Interface swaps in a minibinder against UPF0398 protein OEOE_1093

The target is OEOE_1093, a UPF0398 family protein from Lactobacillaceae. Its site spans helices and loops, with exposed phenylalanines near a polar patch that carries positive charge.

Target sequence: MQTRLWVTGYRSFELGAFNDKDPKIEVIKRALKENLIDQLENNGLEWIITGGQMGTEQWTCETAIGLKKDFPQLKIALMLPFSNFAANWNQEHQVKLTDLRTRVDFSEALSKESYKSPIQLRNFQAFMLKHTDGALMVYDPDNPGKAEFEYKAIQAYQLEHPDYSLKTIDFDMLTDISNEIEEEKRPW

The starting binder is a helical, 63-residue design: MNLSPEQKKIYKDLVPEFKRLAGERLTQEMSEQVAEYIVESDRFGDTEEEILKRLKKILEEEQ

Predicted structure:
Amino acid sequence: MQTRLWVTGYRSFELGAFNDKDPKIEVIKRALKENLIDQLENNGLEWIITGGQMGTEQWTCETAIGLKKDFPQLKIALMLPFSNFAANWNQEHQVKLTDLRTRVDFSEALSKESYKSPIQLRNFQAFMLKHTDGALMVYDPDNPGKAEFEYKAIQAYQLEHPDYSLKTIDFDMLTDISNEIEEEKRPW
Amino acid sequence: MNLSPEQKKIYKDLVPEFKRLAGERLTQEMSEQVAEYIVESDRFGDTEEEILKRLKKILEEEQ
Repeated sequence: MQTRLWVTGYRSFELGAFNDKDPKIEVIKRALKENLIDQLENNGLEWIITGGQMGTEQWTCETAIGLKKDFPQLKIALMLPFSNFAANWNQEHQVKLTDLRTRVDFSEALSKESYKSPIQLRNFQAFMLKHTDGALMVYDPDNPGKAEFEYKAIQAYQLEHPDYSLKTIDFDMLTDISNEIEEEKRPW
Repeated sequence: MNLSPEQKKIYKDLVPEFKRLAGERLTQEMSEQVAEYIVESDRFGDTEEEILKRLKKILEEEQ
């Protein structure tokens, strides 16, 4: 039973998705939706727990909010590692994060202080692991990015918690989904 | 933007280099987002060299 799922992965900038119209976003959101629906129908998913990073984490929030219509029991937590998480973002990005935080079921910063050191990020990871039953990542281990930090932490956690699951959505899977989307758009 | 002294140094060094490498492909959206990405990378403890390597890879794949 995987009641609480930590979802994270690539940041949008790493994928070259510099605006909301990038076609890769549709592919990734479809992949997230399919995997989340599987967890909701087959594994007893109740809580999606994610962060506020642009990319996988925010796309997860958007996808999960849309799923609440069909799965009204679904809850969404958007957790932040420290109080000034997005203070350096431009205004448009800060407004978007604030909007997501108002639309999810729970959102708080783990550390009530501003950013001071990487230890706050490690504490955040420990919190996310401790309060979830497994993880879903949009991440390809053969193509490391910032989410390598989370990927390695999850693998280390699994050594002491063998029932903690990890599923990755890698580039091969995203290519398959991209092809499915293109086939749906073919005129006949 | 509230940057630490270390973040200001990395920002001053890397943002112009990214803009130079991007050349005519550079958009306002990319310019704003590169700064956000650099700050996040510094928070994770990435070195200036590691950040630059990643930025170059992103530009190669942005096509």

The binder's second helix makes most of the contacts, reaching target F13 and F18, the basic pair R11 and K146, and the stretch from N88 to H93. All structures and binding effects here are computed rather than measured, with each outcome reflecting how a predicted interface was judged.

Round 1 is F44->A, in the binder's second helix, where the phenylalanine rests against target L121, K146 and F149. Introducing it is predicted to raise binding, and the swap is kept. The alanine only grazes target P118 and L121, while binder E40 gains contact with target Q53 and binder I58 loses target F18. The large ring may have kept the neighboring polar groups from settling in.

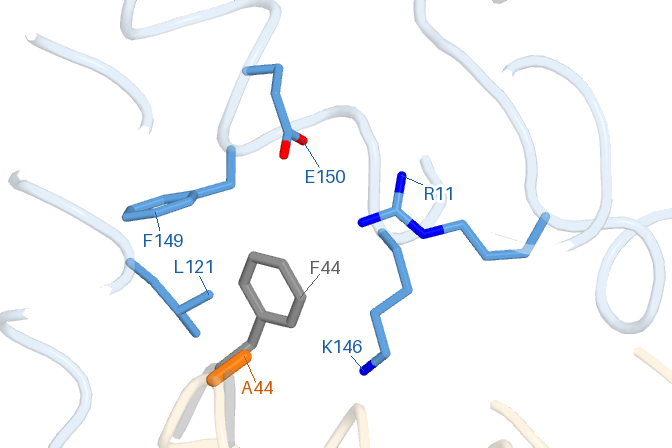
F44->A with target R11, L121, K146, F149 and E150, showing the old side chain in gray, the new one in orange and target residues in blue. Each close-up shows one of several predicted models, with close polar atoms joined by dashes; some don't hold up in repeat predictions, and the text doesn't count them.

Round 2 tries A35->N, at a second-helix alanine that just brushes target N88. Predicted binding stays about level, so the alanine remains. The asparagine is no more engaged with target N88, which suggests its amide has no useful partner here.

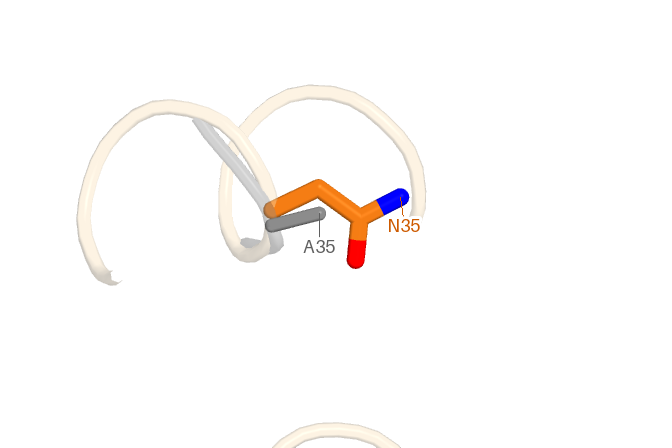
A35->N, with no target residue near enough to draw.

Round 3 is E40->I. This second-helix glutamate forms a salt bridge with target R11 and a hydrogen bond with target Q53. Following the swap, the modelled complex shows severely impaired binding, and E40 stays. The variant cannot be placed reliably on the target, probably because a hydrocarbon side chain can replace neither polar interaction.

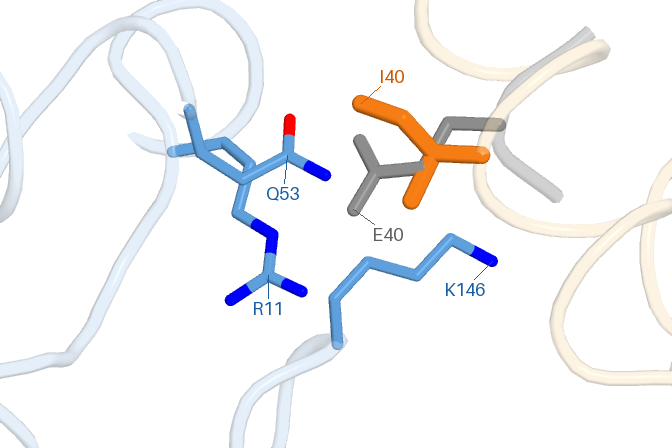
E40->I laid onto the earlier design's pose, with target R11, Q53 and K146.

Round 4 makes Y37->L, one helical turn away. The tyrosine lies against target F13, E14 and K146 and hydrogen-bonds to that E14. The swap is expected to impair binding badly and is dropped. No dependable bound structure emerges. Leucine is hydrophobic, but the position seems to need the ring's broad face, the hydroxyl, or both.

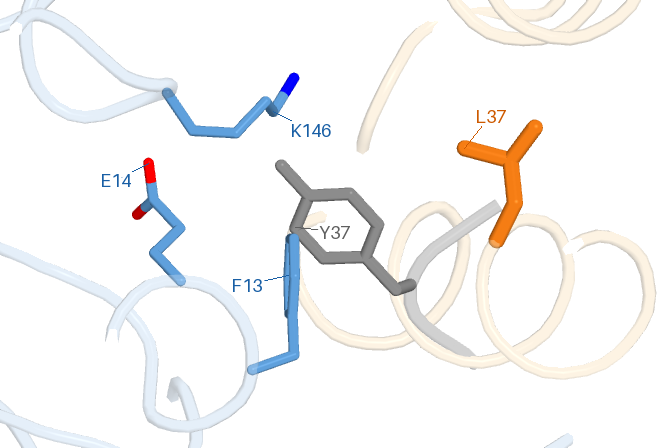
Y37->L with target F13, E14 and K146.

Round 5 moves to the third helix with R54->K, where the arginine currently makes a salt bridge to target E14. In this variant, predicted recognition of the target is far poorer than in the running best, so R54 stays. The binder's placement becomes uncertain. Since lysine keeps the charge, arginine's reach or its flat guanidinium group may be what matters.

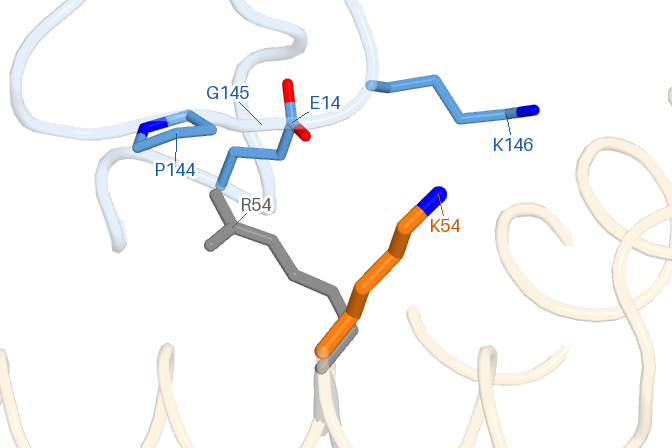
R54->K with target E14, P144, G145 and K146.

Round 6 is E62->H, in the binder's C-terminal tail, where the glutamate leans on target F18. The complex bearing it is predicted to be tighter than with the running best, and it carries forward. The histidine hydrogen-bonds to the backbone of target E14 and L15 and sits against L15 and G16. Those bonds may anchor the tail, though removing a negative charge near target E14 could matter as much.

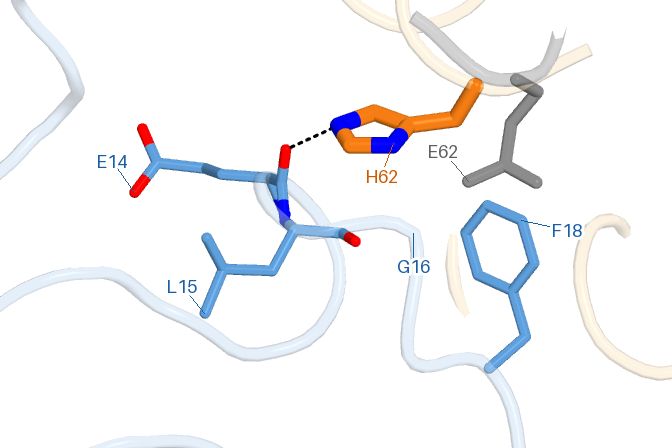
E62->H with target E14, L15, G16 and F18.

Round 7 combines E32->Q + E61->D. Binder E32, in the second helix, skims target N90, and binder E61, in the third, skims target N143. Introducing the pair is predicted to leave binding essentially intact, and neither is adopted. The glutamine still skims N90, the aspartate has no lasting contact, and binder K57 loses its hydrogen bond to target N143. Both positions look peripheral.

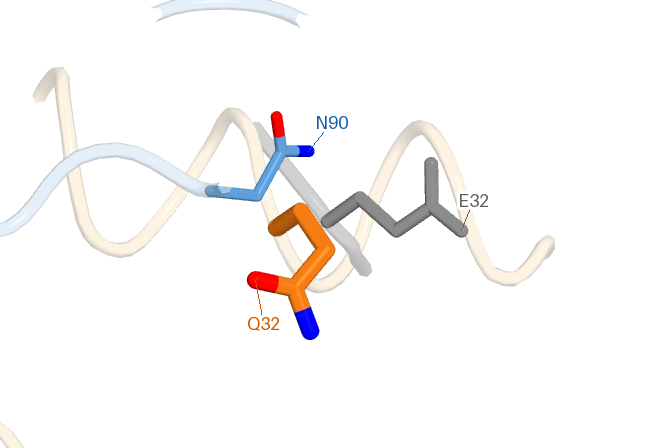
E32->Q with target N90.

Round 8 tries D42->L, at a second-helix aspartate in marginal contact with target Y115. Computed binding rises, making this the running best. The leucine is just as marginal, so its own contacts do not explain the gain. Elsewhere, binder M1 meets target N88 and binder N2 bonds to the backbone of target Y115, while binder Q33 loses target H93. The leucine may act indirectly by helping position the binder's N-terminus.

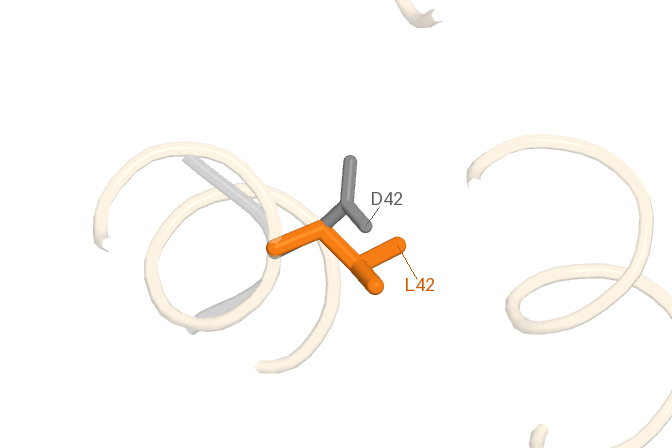
D42->L, with no target residue near enough to draw.

Round 9 pairs A44->V + R54->W. The alanine lightly touches target P118, L121 and K146, and the arginine now lies against target G145 and K146, despite sharing the lysine's charge. Following these swaps, the modelled complex shows impaired binding, and both are dropped. The valine reaches target L121 and F149, and the tryptophan covers target P144 and G145. Binder S41 gains a hydrogen bond to target K146, but binder E40 loses its packing against target Q53 and binder R43 its bond to the backbone of target N84. Added bulk may disturb the polar contacts, although neither swap can be blamed alone.

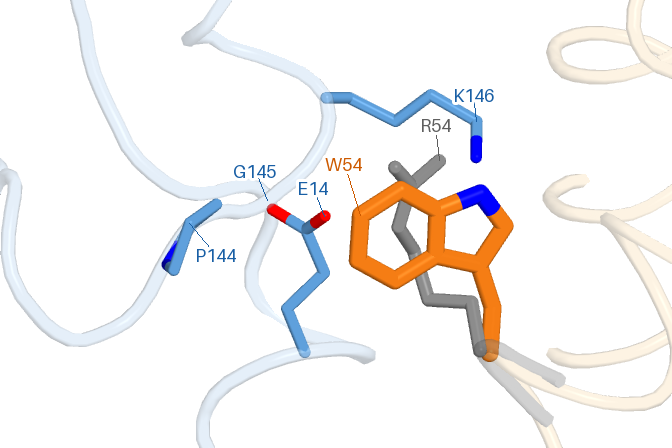
R54->W with target E14, P144, G145 and K146.

Round 10 is E40->D. The glutamate touches target R11, Q53 and K146, with its salt bridge and hydrogen bond in place. The swap is expected to make little difference to binding, so E40 remains. Aspartate keeps both polar interactions and adds a salt bridge to target K146, while giving up some packing. Set beside isoleucine, this suggests that the carboxylate matters more than the length.

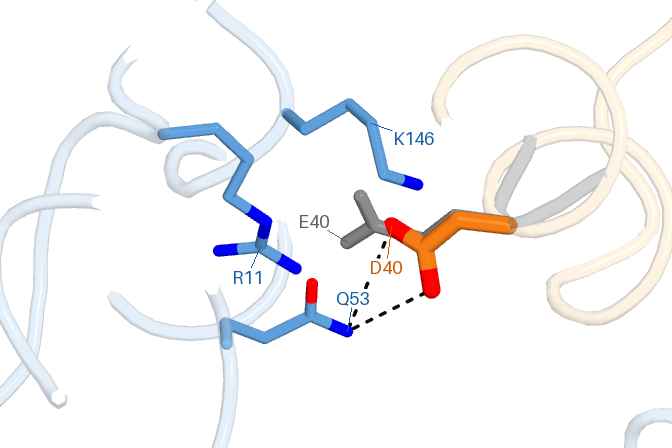
E40->D with target R11, Q53 and K146.

Round 11 brings E32->N + I58->V. The glutamate now hydrogen-bonds to target N90, and the third-helix isoleucine rests on target F13 and E14. In this variant, predicted recognition is improved over the running best, and both swaps are kept. The asparagine lies against target N90, and the valine adds target F18 to the isoleucine's contacts. Binder E29 gains a hydrogen bond to target H93, and binder Q33 trades its bond to the target F18 backbone for bonds to S12 and the F13 backbone. The helices may seat better, but the credit belongs to the pair.

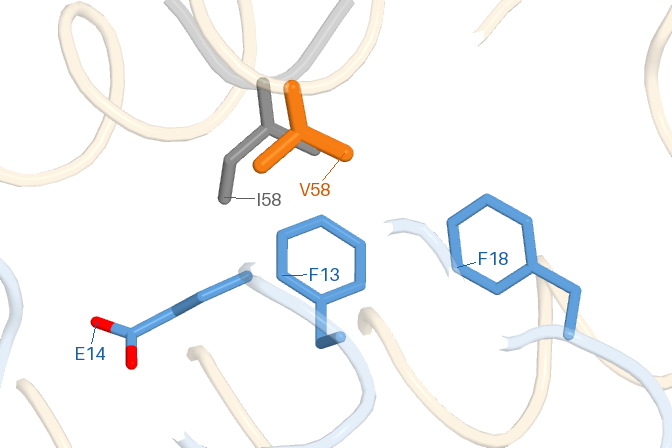
I58->V with target F13, E14 and F18.

Round 12 tries E36->S in the second helix. The glutamate contacts target W89 and H93, hydrogen-bonding to H93 and the N90 backbone. The predicted complex is likely no tighter or looser than with the running best, which keeps E36. Serine retains only the contact with target W89, so those hydrogen bonds apparently add little, perhaps because water serves equally well.

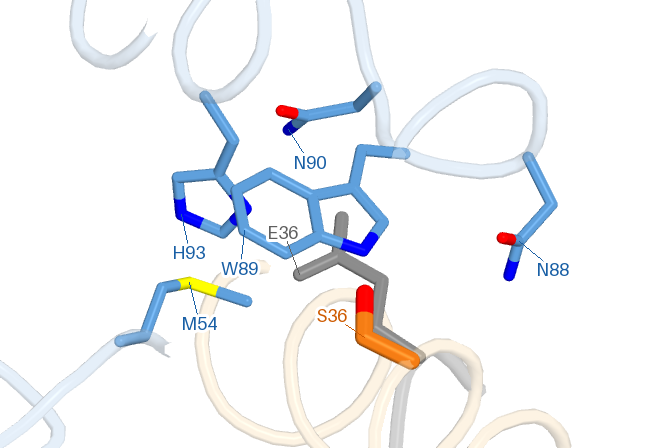
E36->S with target M54, N88, W89, N90 and H93.

Round 13 is E40->P, again replacing the partner of target R11, Q53 and K146. Introducing it is predicted to lower binding sharply, and it is discarded. Proline makes no stable target contact. Binder N32, Y37 and R43 lose contacts with target N90, R11 and N84 respectively, though binder Q33 regains its bond to the target F18 backbone. Besides removing the carboxylate, proline may distort the helix.

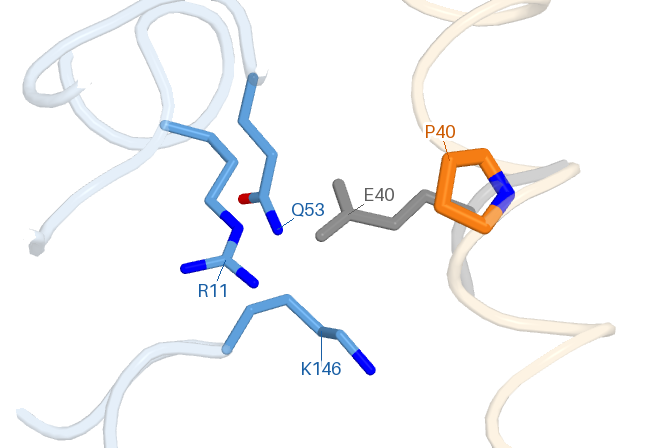
E40->P with target R11, Q53 and K146.

Round 14 makes H62->M, at the tail residue that lies along target E14, L15 and G16. Predicted binding holds roughly level, and H62 stays. Methionine gives up the backbone hydrogen bonds and rests on target F18, while binder K57 loses its bond to target N143. This fits the idea that the earlier gain here owed something to removing the acid.

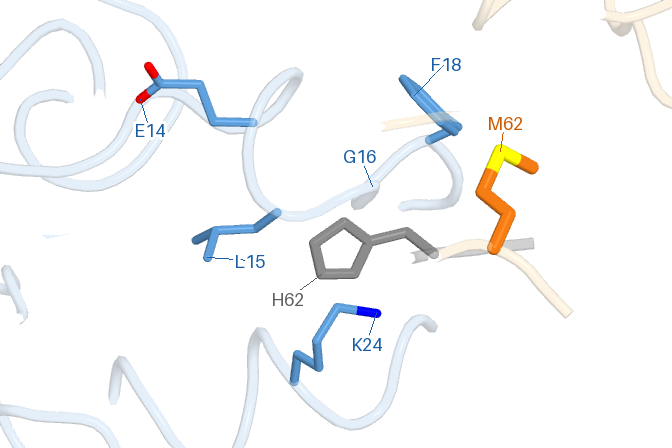
H62->M with target E14, L15, G16, F18 and K24.

Round 15 is N32->D, where the asparagine sits against target N90. Following the swap, the modelled complex shows essentially unchanged binding, so N32 stays. Aspartate keeps that contact and adds a hydrogen bond to the same residue, suggesting a position fairly indifferent to acid versus amide.

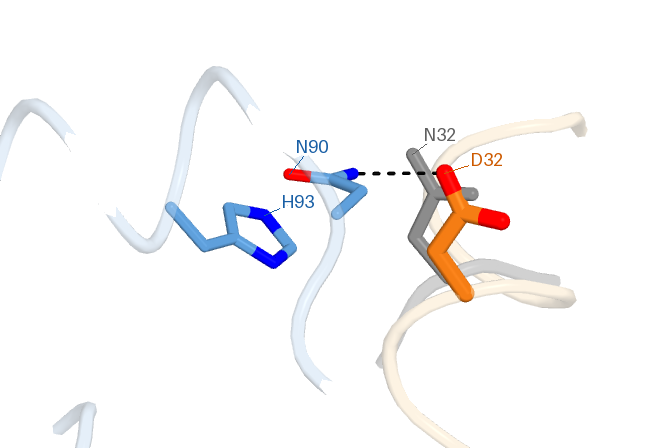
N32->D with target N90 and H93.

The overall best is the round 11 design, carrying E32->N + D42->L + F44->A + I58->V + E62->H. Its interface is modelled with confidence, and its predicted binding is far better than that of the start.

Its sequence: MNLSPEQKKIYKDLVPEFKRLAGERLTQEMSNQVAEYIVESLRAGDTEEEILKRLKKVLEEHQ

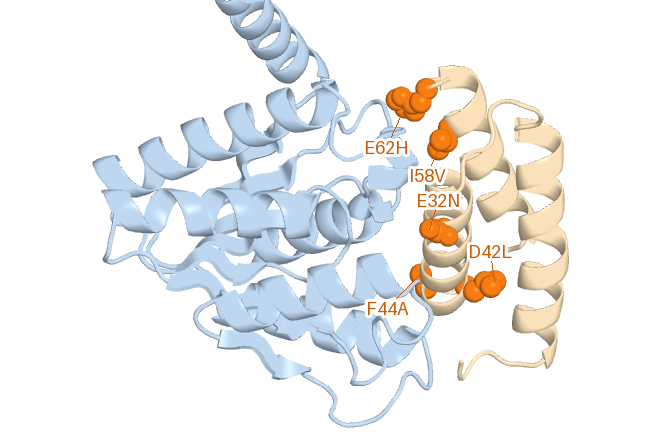
The whole final complex, with the target in pale blue, the binder in pale orange and side chains that differ from the start as orange spheres.

For this target, the predictions favor a binder with an acid at position 40, either glutamate or aspartate, facing target R11, Q53 and K146. They also favor tyrosine at 37, against target F13 and E14, and arginine at 54, near target K146. Binder F18, M30, V34, L55 and V58 supply a hydrophobic surface for target F13 and F18, although only position 58 was varied.

Around that core, the modelled preferences on the binder are alanine at 44, leucine over aspartate at 42, histidine or methionine over glutamate at 62, and N32 together with V58. Positions 35 and 36 tolerate the polar swaps tried. The predictions argue against isoleucine or proline at 40, leucine at 37, a large ring at 44, the V44 and W54 combination, and treating lysine as a safe substitute for R54.